Side-chain preferences of a minibinder against translation initiation factor IF-1

The target is IF-1 from Helicobacter acinonychis: MARDDVIEVDGKVIEALPNATFKVELDNKHVVLCRISGKMRMHYIRIALGDRVKLELTPYSLDRGRITFRYK

The starting design is a helical minibinder of 91 residues: SDEDRERARLHRESFKTVKEVLRLAVLIAGYPEMKGRPDLLSLWEQYKAAARAAGSRDLKVLRKTLPALRKLHVQMRGMYNAVKAAWAARQ

Backbone model:
Amino acid sequence: MARDDVIEVDGKVIEALPNATFKVELDNKHVVLCRISGKMRMHYIRIALGDRVKLELTPYSLDRGRITFRYK
Amino acid sequence: SDEDRERARLHRESFKTVKEVLRLAVLIAGYPEMKGRPDLLSLWEQYKAAARAAGSRDLKVLRKTLPALRKLHVQMRGMYNAVKAAWAARQ
């Protein structure tokens, strides 16, 4: 209900880039460019190669997604 | 007012459709055979313009934008179904 305006997608981090930017491979092998969320940055969450992540897409996305959660 | 109610309804319906079209676009783009496809890129550009317009407070813009989004949704659904079927046949 509170998240009706957000599209969430799962993927695996396959590349770490400068400025807290990452390439994430979706389950159909699609790769999206993502940045970590401000909340994750505030909590010093580190994202590493191979991590499974949840990301949110936006309607404006030149950056296709925003990583919002790191799975164990 | 009637205009305020219409604006709110158009915003709600348009944003719902924007989410559905975006989801389809990302899923379609996730298939390797769609990489660089001019037809997908064309729909993507149309989507971005319609998504921007969906945030307008101008009723004339909103009244035009919702049908455009619904047309995009039909087009994206068709493309997704086709690429999904083609992928499954190759597995």

The site on the target comprises an N-terminal stretch (Met1, the acidic Asp4 and Asp5, Val6 and Ile7), a patch formed by Leu26, Asn28 and His30, and the strand residue Leu57 with the following loop (Thr58, Pro59, Tyr60 and Leu62). All structures and effects described here come from computer prediction, and none is measured experimentally. Each round edits the parent sequence, meaning the best design so far. Initially this is the starting design, which has no reliable placement on the target.

Round 1 tests Lys19Val/Val26Phe/Trp44Asp, and the modelled interface remains equally poor. Neither design settles on the target, so there are no contacts with which to interpret these changes to helices 1 and 2. The edits are discarded.

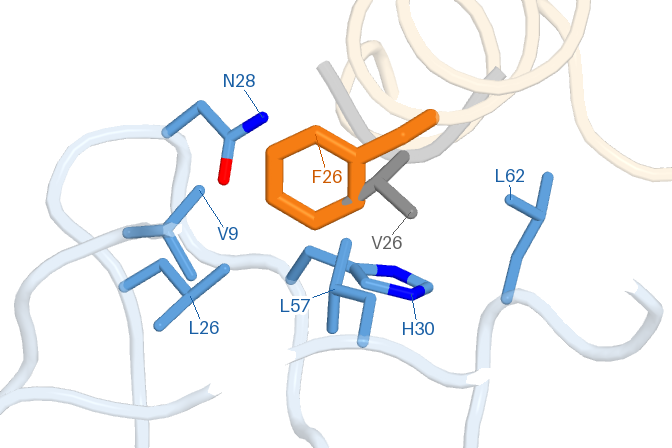
Val26Phe near target Leu26, Asn28, His30, Leu57 and Leu62, with the old side chain gray, the new one orange and target residues blue. Only one of the repeated predictions is pictured each time, with dashes for its possible hydrogen bonds; the text goes by what most predictions agree on, which may be fewer bonds.

Round 2 tests Lys19Arg/Leu40Phe/Lys48Ala, and predicted affinity increases greatly. The binder now has a defined position. Arg19, in helix 1, hydrogen-bonds to the backbone of target Asp4 and lies against Val6 and Ile7. In helix 2, Phe40 meets target Leu62, while Ala48 grazes target Pro59. Removing a long, charged side chain beside the proline may let the helix approach, although this round cannot separate the edits. All three enter the parent sequence.

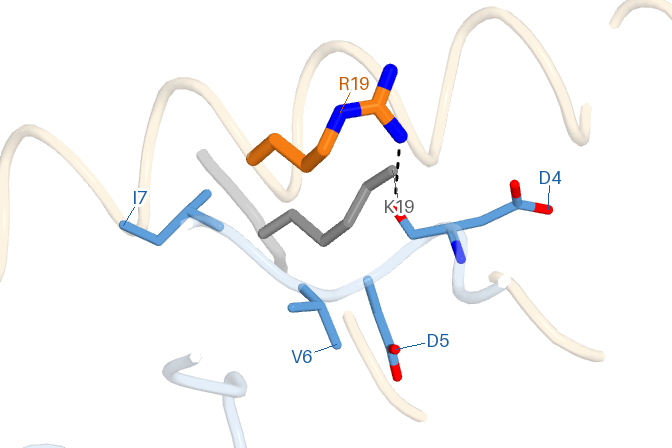
Lys19Arg beside target Asp4, Asp5, Val6 and Ile7.

With Leu22Tyr/Trp44Gln/Arg52Ile in round 3, the modelled interface deteriorates sharply. In the parent sequence, which is retained, Leu22 nestles among target Ile7, Leu57, Thr58 and Pro59, Trp44 covers target Pro59, Ser61 and Leu62, and Arg52 rests on target Tyr60. The variant cannot be placed reliably. Crowding by the larger tyrosine is one possible cause, but all three edits alter contacting residues.

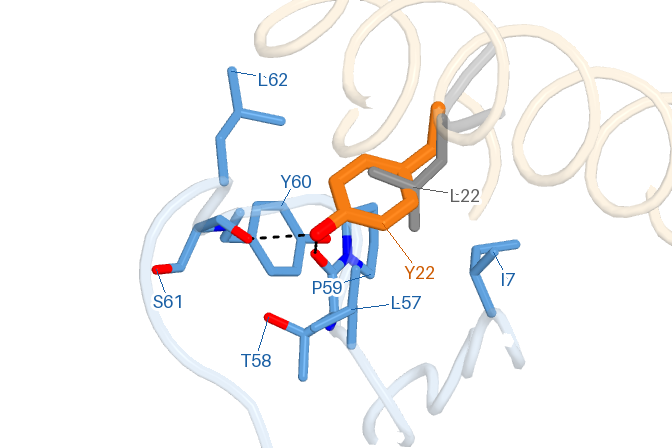
Leu22Tyr with target Ile7 and Leu57 through Leu62.

Round 4 introduces Tyr47Phe/Gly55Arg into helix 2, and predicted affinity increases. Phe47 keeps the contact with target Pro59 while shedding a hydroxyl group. Arg55 forms a salt bridge with target Asp5, where glycine had no lasting contact. Either the less polar ring or the new charge pair could be responsible, and both are carried forward.

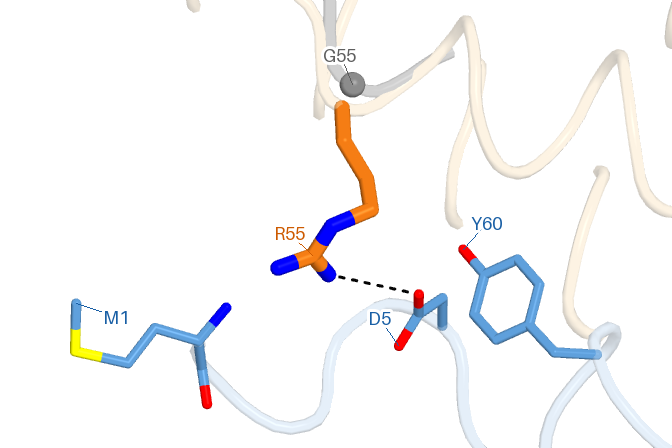
Gly55Arg with target Met1, Asp5 and Tyr60.

Arg19Tyr follows in round 5, and predicted affinity decreases steeply. Arginine had reached the backbone of target Asp4 and lain along Val6 and Ile7, whereas the tyrosine variant finds no dependable position. A rigid ring probably fits poorly where a flexible, positive chain meets this acidic stretch. Arg19 stays.

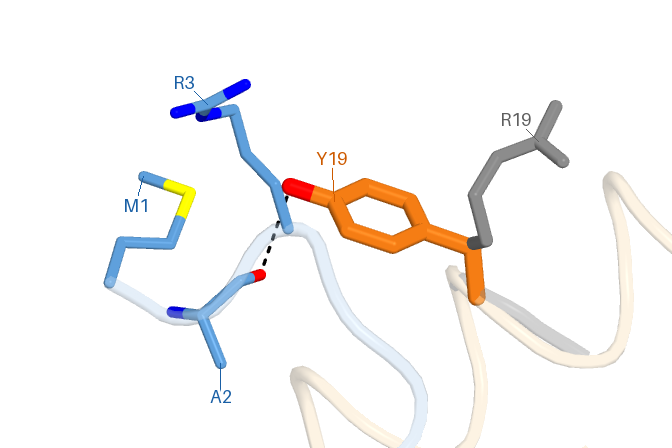
Arg19Tyr with target Met1, Ala2 and Arg3, the old binder superposed on the new pose.

Round 6 combines Arg19Lys/Leu27Ser/Ala29Asn in helix 1, and the modelled interface deteriorates greatly. Lys19 still touches target Asp4 and Ile7 but loses the backbone hydrogen bond and the Val6 contact. Ser27, like leucine, only brushes target Asn28. Asn29 stays against target His30 and Leu62 and adds a hydrogen bond to the histidine, while binder Val26 gains contact with Leu62. The cost of burying a polar amide may outweigh its new bond, but the cause is unresolved. None of the edits is kept.

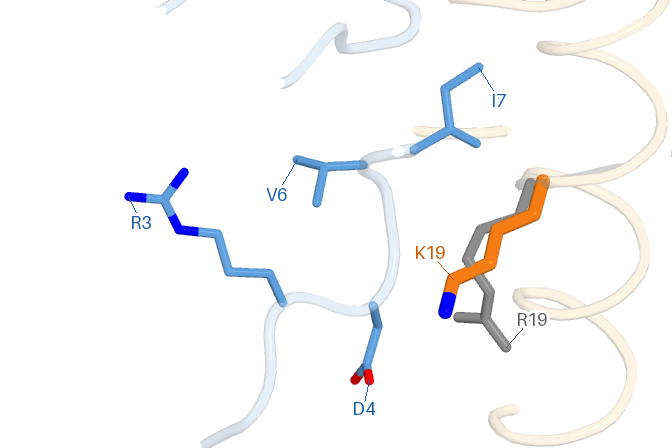
Arg19Lys beside target Arg3, Asp4, Val6 and Ile7.

After Phe15Arg in round 7, predicted affinity is essentially unchanged. This helix 1 position trades packing against target Asp4 and Asp5 for packing and a salt bridge with Asp4 alone, and binder Val18 gains contact with target Pro59. The changes appear to balance, and Phe15 remains.

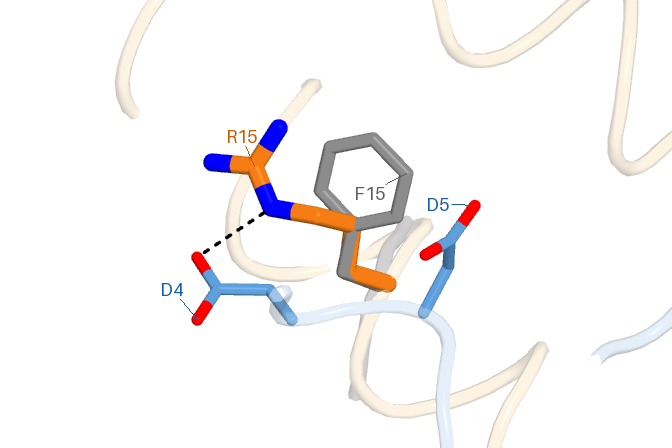
Phe15Arg beside target Asp4 and Asp5.

Round 8 applies Arg19Lys alone, and the modelled interface holds about level. The hydrogen bond to target Asp4 and the Val6 contact again disappear, so they seem dispensable when a flexible, positive chain still meets Asp4 and Ile7. The loss in round 6 therefore probably involves Leu27Ser, Ala29Asn or the combination of edits. The parent sequence keeps arginine.

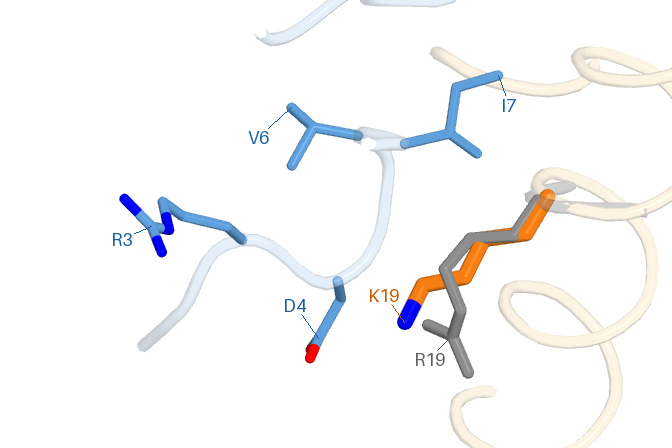
Arg19Lys with target Arg3, Asp4, Val6 and Ile7.

In round 9, Trp44Gln/Ala48Lys/Lys60Ala brings a large decrease in predicted affinity and is set aside. The binder loses its defined position, in which Trp44 covered the target loop and hydrogen-bonded to the backbone of Pro59. Binder Lys60, in helix 3, had no stable contact, whereas Ala48 skimmed target Pro59 and Tyr60, where lysine may lack room. Gln44 and Lys48 each occur in earlier designs that could not be placed, making both suspect without isolating either.

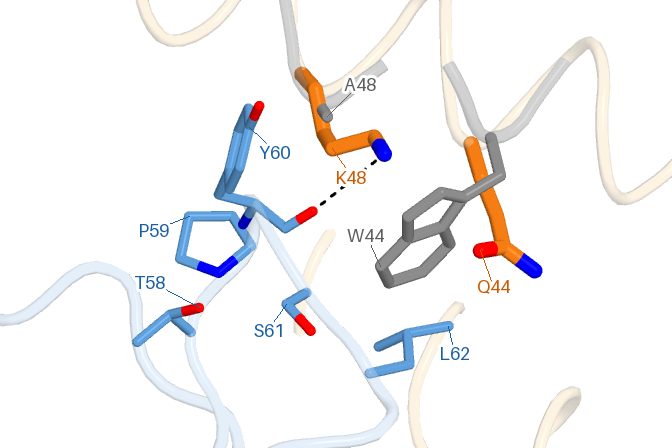
Trp44Gln and Ala48Lys with target Thr58 through Leu62.

Phe40Leu, in round 10, decreases predicted affinity slightly. Phenylalanine reaches target Leu62, but the smaller leucine makes no persistent contact, and a new contact between binder Leu22 and target Val6 apparently does not compensate. Phe40 is retained, although so small an effect suggests that it explains little of the gain in round 2.

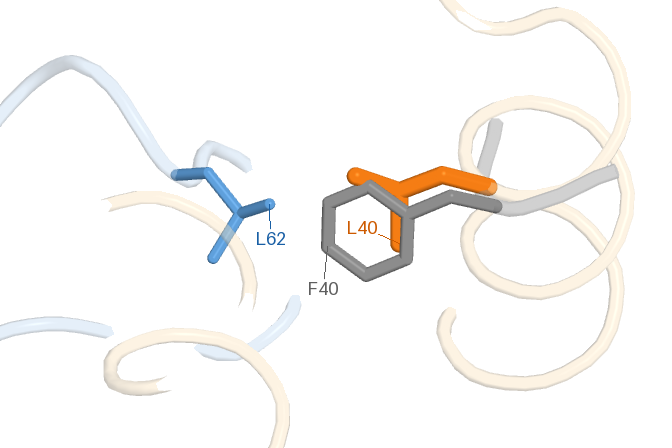
Phe40Leu beside target Leu62.

Round 11 pairs His11Tyr/Phe15Arg in helix 1, with no appreciable change in predicted affinity. Tyr11 touches and hydrogen-bonds to target Asp4, where histidine had no regular partner, and Arg15 adds salt bridges to both aspartates that phenylalanine touched. Binder Val18, Arg19 and Leu27 gain contacts with target Pro59, Asp5 and Asn28, respectively. However, Arg55 loses its bridge to Asp5, suggesting that the arginines compete for one partner. Neither edit is adopted.

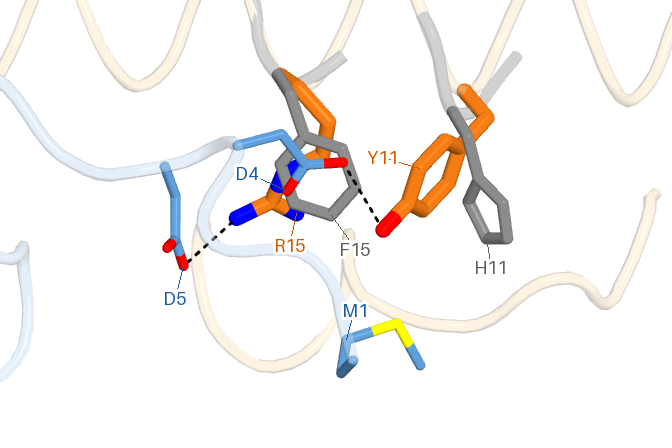
His11Tyr and Phe15Arg with target Met1, Asp4 and Asp5.

With Trp44Leu in round 12, the modelled interface improves. Leucine keeps only the contact with target Leu62, giving up Ser61 and Pro59, including the hydrogen bond. Meanwhile, binder Ala48 settles against target Tyr60, and Leu22 reaches target Val6. A less bulky side chain plausibly allows the neighbouring surfaces to fit more closely. Leu44 joins the parent sequence.

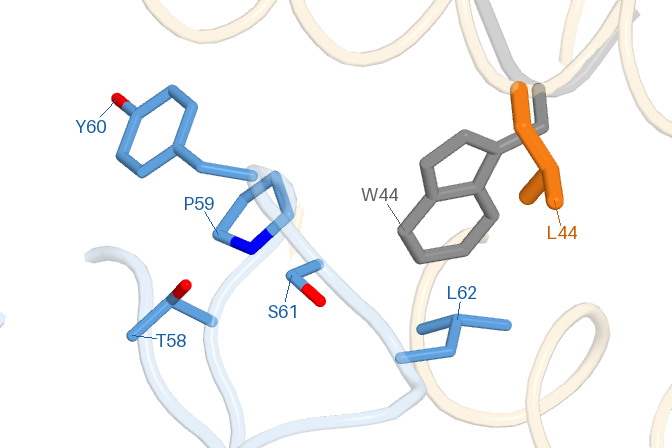
Trp44Leu with target Thr58 through Leu62.

Ala51Val, in round 13, leaves predicted affinity about the same. This helix 2 position now touches target Tyr60 as well as Pro59, and Arg55 gains a hydrogen bond to the backbone of target Met1 and a salt bridge with Asp4. Both contacts gained in round 12 disappear, however, so the extra bulk seems merely to redistribute the packing. Ala51 stays.

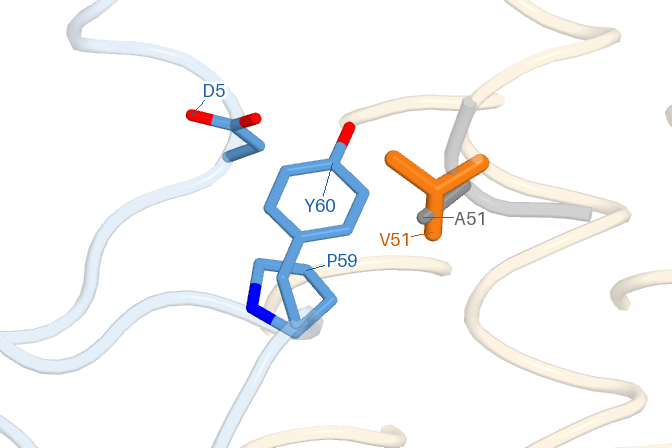
Ala51Val with target Asp5, Pro59 and Tyr60.

Round 14 introduces Val21Thr into helix 1, and predicted affinity increases slightly. Neither valine nor the similarly shaped, more polar threonine consistently touches the target, and binder Leu22 loses its contact with target Val6. The contacts do not explain the gain. Thr21 is carried forward.

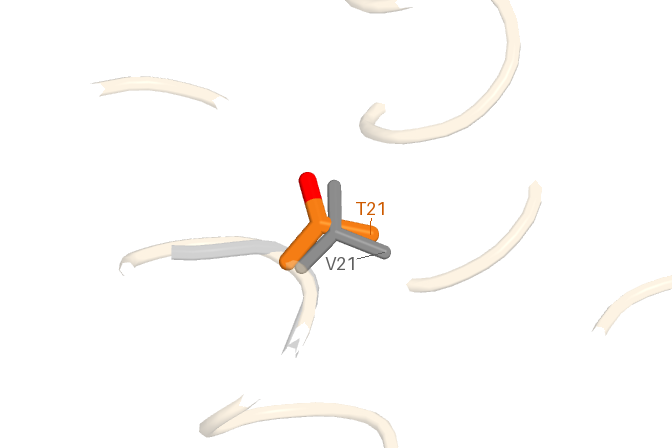
Val21Thr, with no target residue close enough to be drawn.

With Leu44Arg in round 15, the modelled interface is practically unchanged. Arginine preserves the contact with target Leu62, presumably through its hydrocarbon stem, and adds a salt bridge with target Asp63. That pairing may only repay the cost of stripping water from the charges. Leu44 is retained.

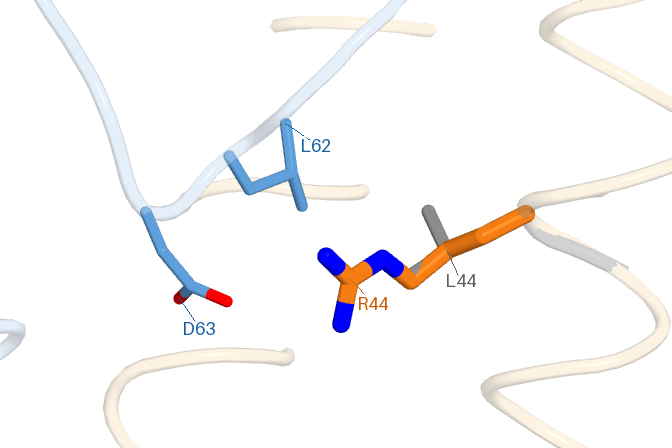
Leu44Arg beside target Leu62 and Asp63.

The best design is that of round 14, whose predicted affinity is far above that of the start and whose interface is confidently modelled. It carries Lys19Arg/Val21Thr/Leu40Phe/Trp44Leu/Tyr47Phe/Lys48Ala/Gly55Arg: SDEDRERARLHRESFKTVRETLRLAVLIAGYPEMKGRPDFLSLLEQFAAAARAARSRDLKVLRKTLPALRKLHVQMRGMYNAVKAAWAARQ

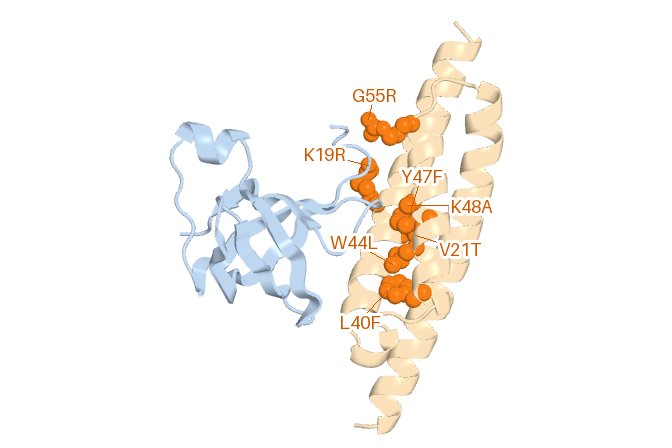
The final complex, with the target pale blue, the binder pale orange and side chains that differ from the start as orange spheres.

The predictions favor a binder that presents two helices, with largely nonpolar packing bordered by positive charge. On helix 1, Leu22 lies against target Ile7, Thr58 and Pro59, with Arg23 also on Ile7. Val26 meets target Leu57 and Asn28, Ala29 meets target His30, and Phe15 and Val18 cover the acidic stretch. On helix 2, Phe47 and Ala51 contact target Pro59, while Ala48 and Arg52 contact target Tyr60. The preferred designs have arginine or lysine at 19 and arginine at 55, facing target Asp4 and Asp5, together with a small residue at 48. Beside target Leu62, leucine or arginine at 44 is favored over tryptophan. Phe40 and Thr21 are slight preferences.

The predictions disfavor tyrosine at binder position 19. They also caution against Tyr22, Gln44, Lys48, Ile52 and the Ser27/Asn29 pair, although these are judged only alongside other changes. Additional salt bridges or hydrogen bonds from positions 11, 15 and 44 bring no evident increase in predicted affinity, suggesting that close fit matters more here than accumulating polar contacts.